The target is the Fibrobacter succinogenes major paralogous domain-containing protein from Roseivirga, or possibly one domain of it.

Target sequence: MKIRQILFALAFITPLMTLPIKGFFNSPEEFVMLSPEVNNNWTAGDDWVDWRNGMTYSTQEFEGVVWMTANFMGNSKQMSYKEAEIAAPEGWRIPTIEEWNKLLEKTGFSSDPNRVIPDDYYLFKFESEGYHDPLMGKIGVNQVGFFWTKSSDNEIGNYISIPNRELSYKHGKISSIAKMAVRYVKD

Starting binder sequence: EDEDLKNMTREELKEVEKDVDVEDVKEYLKQVEGDHYEDMLKIIRKVIKENPDMEPEDIVNDAYDEAEEEGVPFYLTKRQLLKMVLGLKEIEKE

Structure prediction before any mutation:
């Protein structure tokens, strides 16, 4: 018998007072304690709350699209492409490669060593978490950030990679079952 | 363990070689494009082309040395690089 069924019966008949059940990360009670209304007066630039788990994200509007300024921090920080599509909060999506290109060029990633870096460059964290390759294992931890971009192939995912300590980036394609970071955007 | 990944000996590489599923790596390498180790793959292909009879473990070490000399960023361990070498050599047989 699943604990969820027992907990519903006990919570209905005996008040399972908050702590033993509320203390579990990712428990059903944790999701129920928050609702979409937590963001009712939210505007771009405010912190946004993922009501499903209570995680909070700094946001920044850029060229008509709102960005999470850090990687998604759900149950797993690195996900397959399909997992990342499913994990997106309602109204959020995986950015396109064109959106990534535009953001990176505007935040100071370019081949011009004499460019002026905009003040908003430091609002974004391009974490160098590496990724998990299905055949090669962990690649690039603390050396390269990898981020899913919008992909349409069931077996091949598109990504952006950002080497640590460089103001450059590359595009790539890889098995969609690789696990890597994602950050979402909202229209 | 991560700190020792660049220091694998030739003998350790030979033992790892026995466990590599070369066909899986070959098919994987045919599917990837423009990934983060593109510059290293270029070096590996050069070493293979110039030394068709060189043993895989020696190709790994020569590729590491060339990457260091040229200042190429290097994100792969010797274990991962050995897999790349074995897969690329198998592709070239086709």

The structures and the effect of every substitution are inferred from computer predictions, not measured.

Round 1 applies D35M+Y37A to the starting binder, and the modelled interaction gets weaker. Beforehand, the binder's loop residue D35 grazes target Y159, and Y37 in helix 3 rests on target I139. The variant has no reliable pose, so its contacts cannot show which substitution is responsible. The start remains the running best.

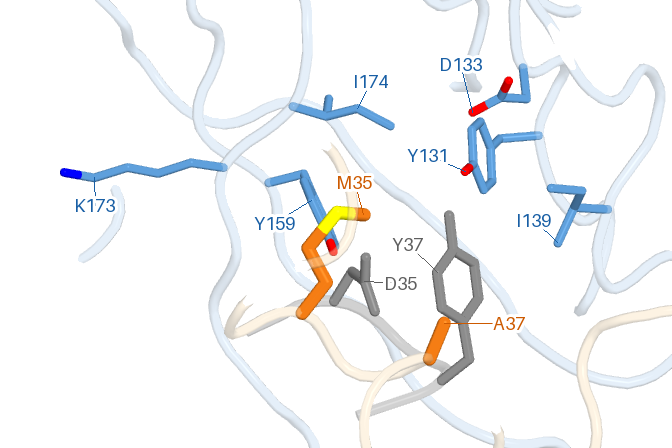
D35M+Y37A near target Y131, I139 and Y159, with old side chains in gray, new ones in orange and target residues in blue. Dashes in these pictures mark polar contacts in a single prediction; the description keeps to bonds found in a majority of the models.

Round 2, V32N+E33D, scores about level with the running best and is not kept. In this binder loop, N32 settles against target I174, which valine only brushes. D33 still lies against target K173 and hydrogen-bonds to its backbone, though through the side chain instead of its own backbone. One acid seems able to stand in for the other here.

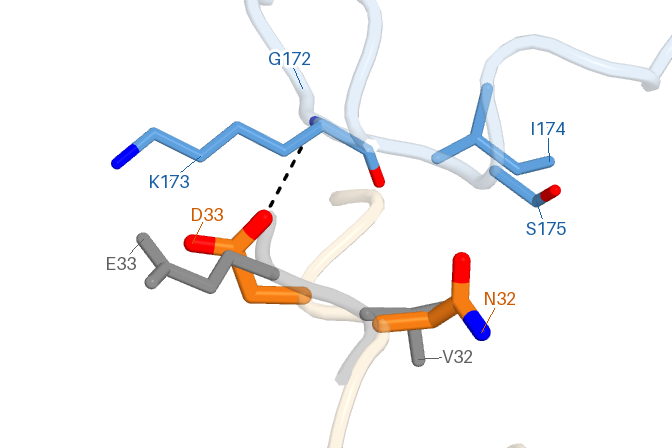
V32N+E33D beside target G172, K173, I174 and S175.

With E27K+F74V in round 3, the modelled interaction gets stronger, and the variant becomes the running best. Binder position 27, in helix 2, has no steady target contact before or after, and loop position 74 only skims target Q143 either way. Elsewhere, binder V25 gains packing against target L135, while binder Y37 eases off target I139. These contacts do not clearly explain the gain.

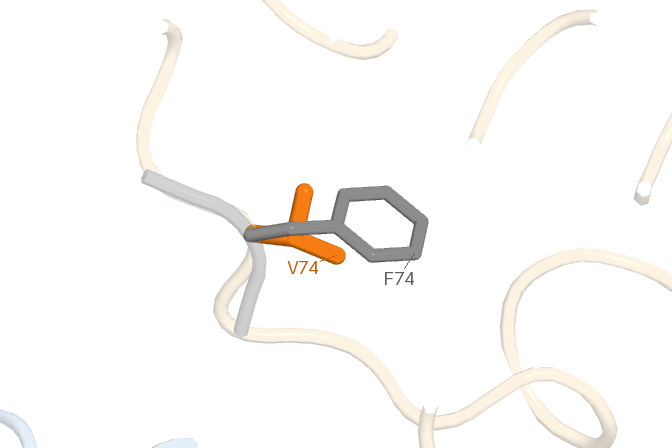
F74V, with no target residue close enough to be drawn.

Round 4 tries L5I+Y37T, which leaves the modelled interaction about unchanged. Binder loop position 5 makes no lasting contact with either side chain, and T37 gives up the tyrosine's light touch on target Y131 and I139. Binder D35 gains contact with target K170, perhaps offsetting the loss of binder V25's packing on target L135 and binder Y28's hydrogen bond to target D133. Neither substitution is kept.

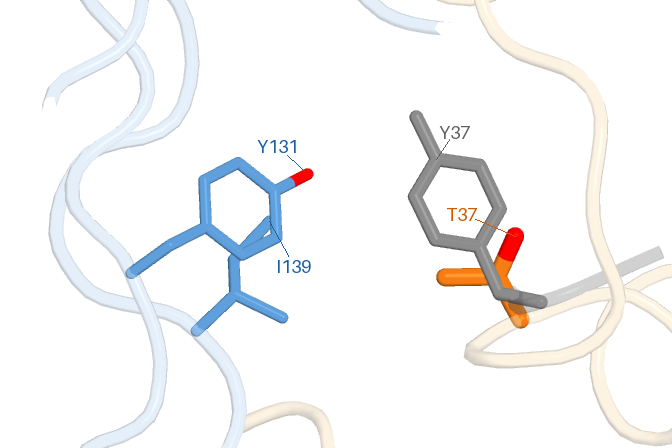
Y37T near target Y131 and I139.

D24K alone, in round 5, scores about the same as the running best, which stays in place. Aspartate and lysine at this helix 2 position each just graze target L135. A leucine has no charge to respond to, which may be why the reversal matters so little.

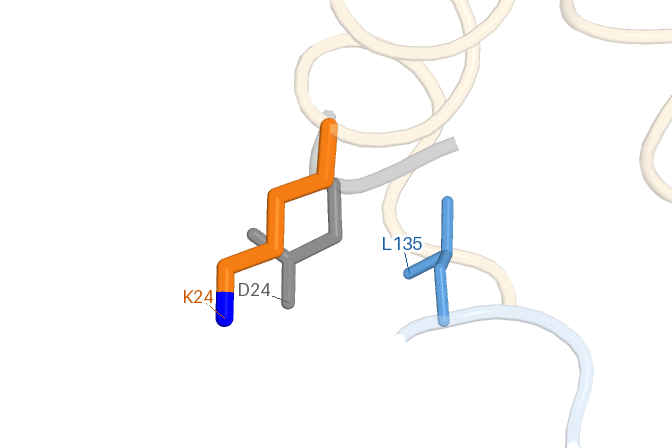
D24K beside target L135.

In round 6, D24K+D35G scores above the running best, and both substitutions are carried forward. K24 now leans on target L135. Where D35 only brushes the target, G35 forms a backbone-to-backbone hydrogen bond with H171 in a target strand, and binder Y37 gains a hydrogen bond to target Y131. Since D24K alone is neutral, the gain points to D35G, at least alongside K24. Glycine's flexibility probably lets the loop align with the strand.

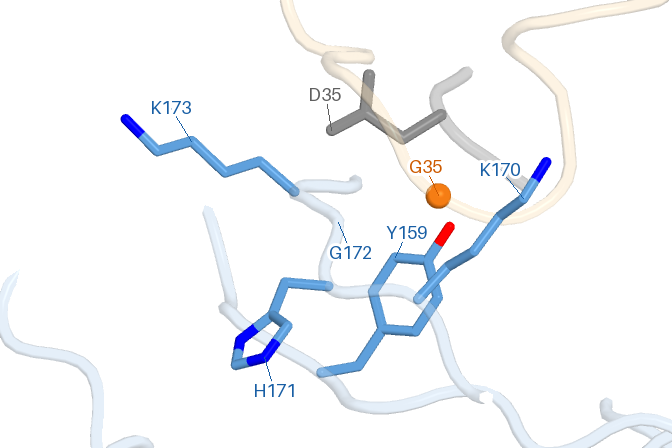
D35G with target Y159, K170, H171, G172 and K173.

Round 7 introduces E33Y+Q80E, and the modelled interaction gets far weaker. In the running best, E33 pairs backbones with target K173 and also forms a salt bridge to it. Q80, in helix 5, hydrogen-bonds to the backbone of target M136 and K138. The variant cannot be placed with confidence and is dropped. Either change could be responsible, since tyrosine lacks the charge for a salt bridge and glutamate cannot donate hydrogen bonds as glutamine does.

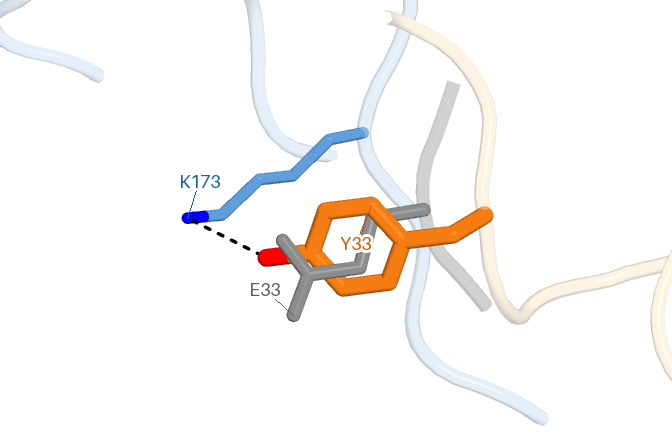
E33Y beside target K173.

K27M+E33R, in round 8, scores below the running best and is set aside. Binder position 27 still has no steady contact. R33 keeps the backbone pairing and packing with target K173 but loses the salt bridge. Binder Y37 gains contact with target I139, while binder M84 loses it with target M136. Putting a positive charge beside a lysine is the likeliest cost, though it is not tested alone.

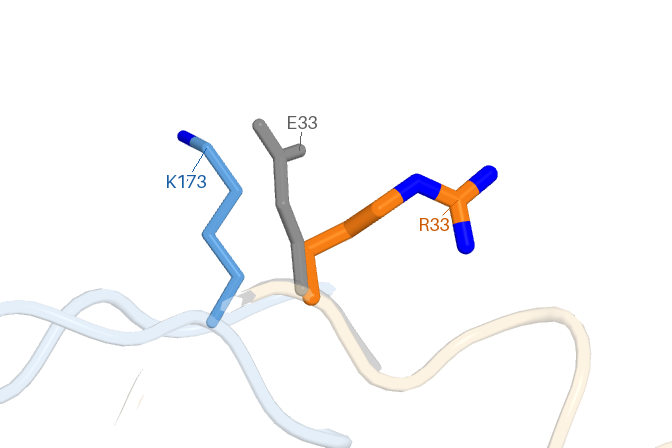
E33R next to target K173.

Round 9 makes the single substitution V32D, which scores far below the running best and is discarded. Valine lightly touches target K173 and I174, and aspartate lightly touches target Y159 and K173. The larger change is next door, where binder E33 and G35 lose their backbone hydrogen bonds to target K173 and H171. Asparagine is tolerated in round 2, so the negative charge, more than polarity itself, may be what disturbs the loop.

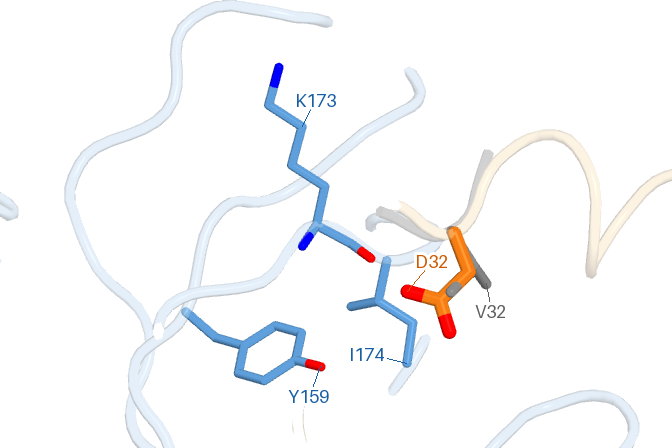
V32D with target Y159, K173 and I174.

The modelled interaction gets weaker with V16I+E33N in round 10, and the running best stands. Binder position 16, in helix 1, has no steady target contact in either form. N33 holds the backbone bond to target K173 but loses the packing and salt bridge, and binder H36 loses its backbone hydrogen bond to target Y159. Together with rounds 2 and 8, this suggests that position 33 benefits from an acid.

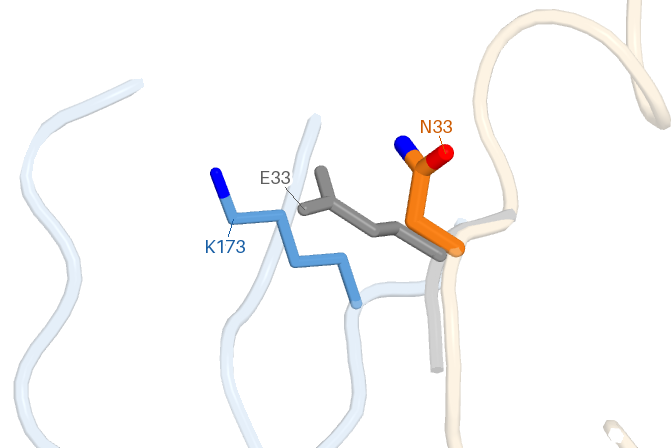
E33N alongside target K173.

Round 11, E1D+D39E, makes no appreciable difference to the modelled interaction and is not kept. The binder's first residue does not steadily engage the target. At position 39 in helix 3, either acid forms a salt bridge with target K170, so the extra length appears unimportant.

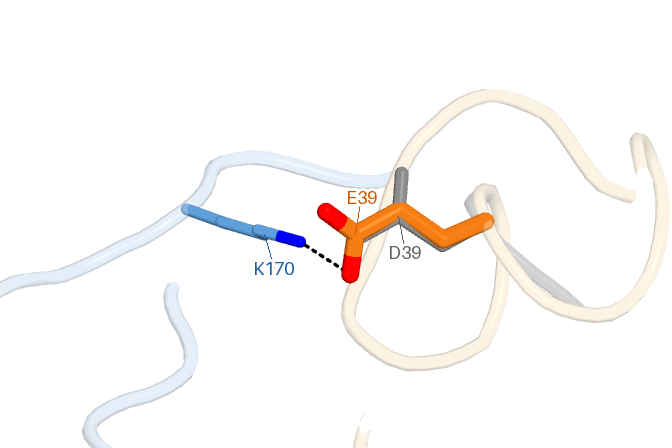
D39E beside target K170.

Round 12 brings H36E+Q80K, which scores above the running best and replaces it. Loop residue H36 hydrogen-bonds to target Y131 and Y159 and lies against target Y131 and F146. E36 keeps the F146 contact and a backbone bond to Y159, adding contact with target V144, S161 and K170. It hydrogen-bonds to S161 and takes over the K170 salt bridge from binder D39, while binder Y37 settles against target Y131. K80 preserves glutamine's bonds to the backbone of target M136 and K138, and extends its packing from M136 to target I139. Both substitutions add plausible support, so neither can take sole credit.

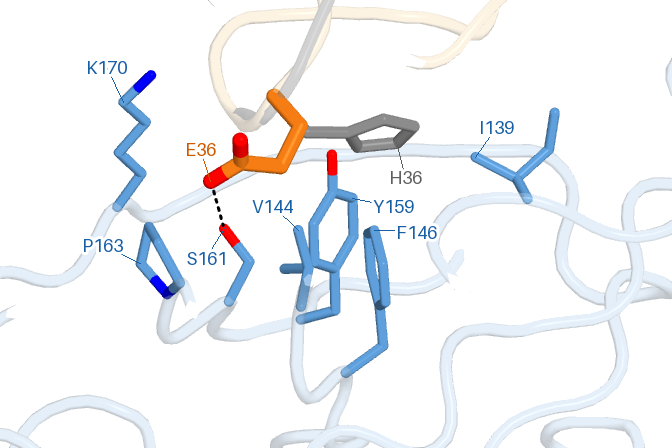
H36E among target V144, F146, Y159, S161 and K170.

With Y75I in round 13, the modelled interaction gets stronger, giving a new running best. Tyrosine in this binder loop lies against target Q143 and V144, whereas isoleucine meets target I139. The compact, branched side chain probably fits better against that nonpolar residue, which binder K80 also touches.

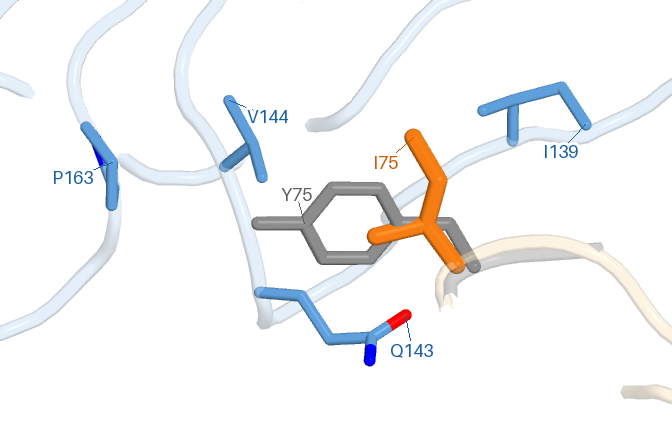
Y75I with target I139, Q143, V144 and P163.

K24E+M84R, in round 14, scores far below the running best and is dropped. Beforehand, K24 rests on target L135, and M84 in helix 5 rests on target M136. The variant has no dependable pose. An acid at position 24 does about as well as lysine in round 5, so suspicion falls on placing a charged arginine against methionine, although the pair does not isolate it.

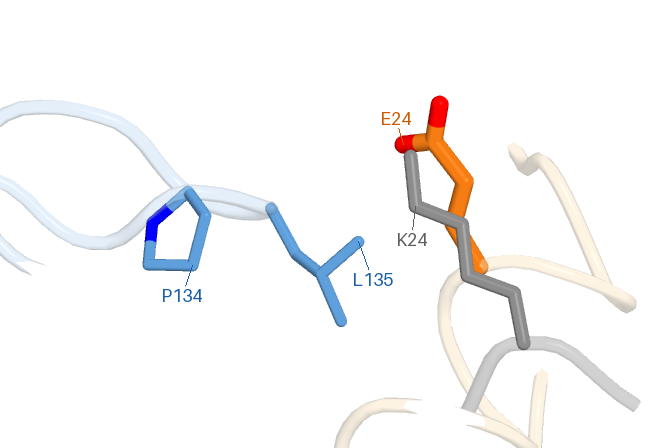
K24E near target P134 and L135.

Round 15 tests Q31N+K80L, and the modelled interaction gets much weaker. Q31 in helix 2 contacts target I156 and S175. N31 keeps I156, loses S175 and adds a backbone pairing with target I174. L80 still touches target M136 but loses target I139 and the hydrogen bonds to the target backbone, and binder K83 also slips off M136. The lost hydrogen bonds are a plausible cause, and neither substitution is kept.

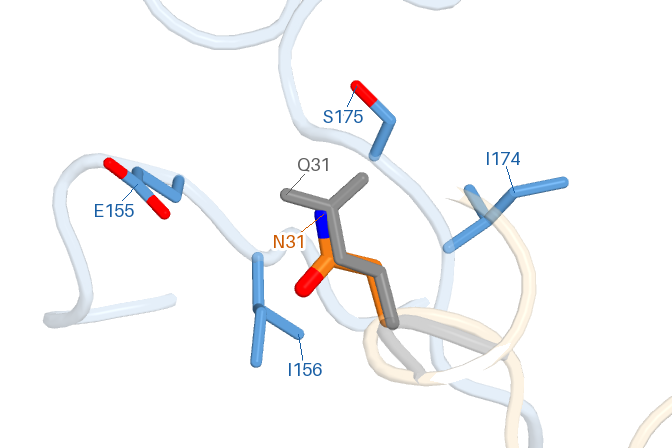
Q31N with target E155, I156, I174 and S175.

In round 16, D39E+K80L scores far below the running best, which is retained. E39 loses aspartate's faint contact with target K170. L80 again gives up target I139 and the backbone bonds to target M136 and K138, although binder Y28 gains contact with M136. D39E is tolerated in round 11 and K80L is shared with round 15, so the likely problem is that leucine's side chain cannot donate a hydrogen bond.

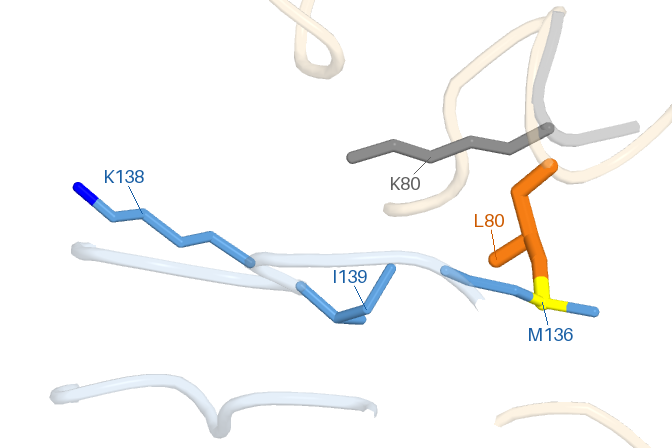
K80L beside target M136, K138 and I139.

The best design overall is that of round 13, which carries D24K+E27K+D35G+H36E+F74V+Y75I+Q80K. It scores far above the start, and its interface is predicted with confidence.

Final binder sequence: EDEDLKNMTREELKEVEKDVDVEKVKKYLKQVEGGEYEDMLKIIRKVIKENPDMEPEDIVNDAYDEAEEEGVPVILTKRKLLKMVLGLKEIEKE

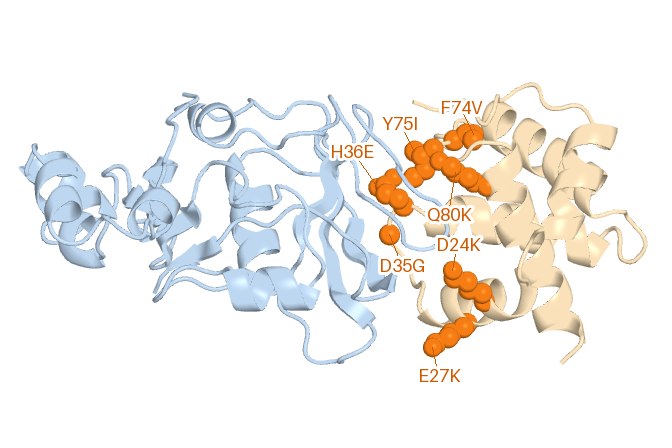
The final complex, with the target in pale blue, the binder in pale orange and side chains that differ from the start as orange spheres.

Against this target, the predictions favor a binder loop that pairs its backbone with the strand carrying target H171 and K173. In the binder, that means an uncharged residue at 32, an acid at 33 facing target K173, and glycine at 35. Glutamate at 36, tested only together with K80, suits target S161 and K170. Flanking the loop, binder Q31 contacts target I156 and S175, and binder Y37 hydrogen-bonds to target Y131.

They also favor covering the nonpolar side chains of target L135, M136 and I139 while donating hydrogen bonds to that loop's backbone. Binder K24, V25, Y28, I75 and M84 provide the cover, with Y28 also bonding to target D133, and binder K80 and K83 provide the donors. The clearest things to avoid in the binder are aspartate at 32, loss of the acid at 33, and a side chain at 80 that cannot donate a hydrogen bond. Arginine at 84 also looks unfavorable, on less direct evidence.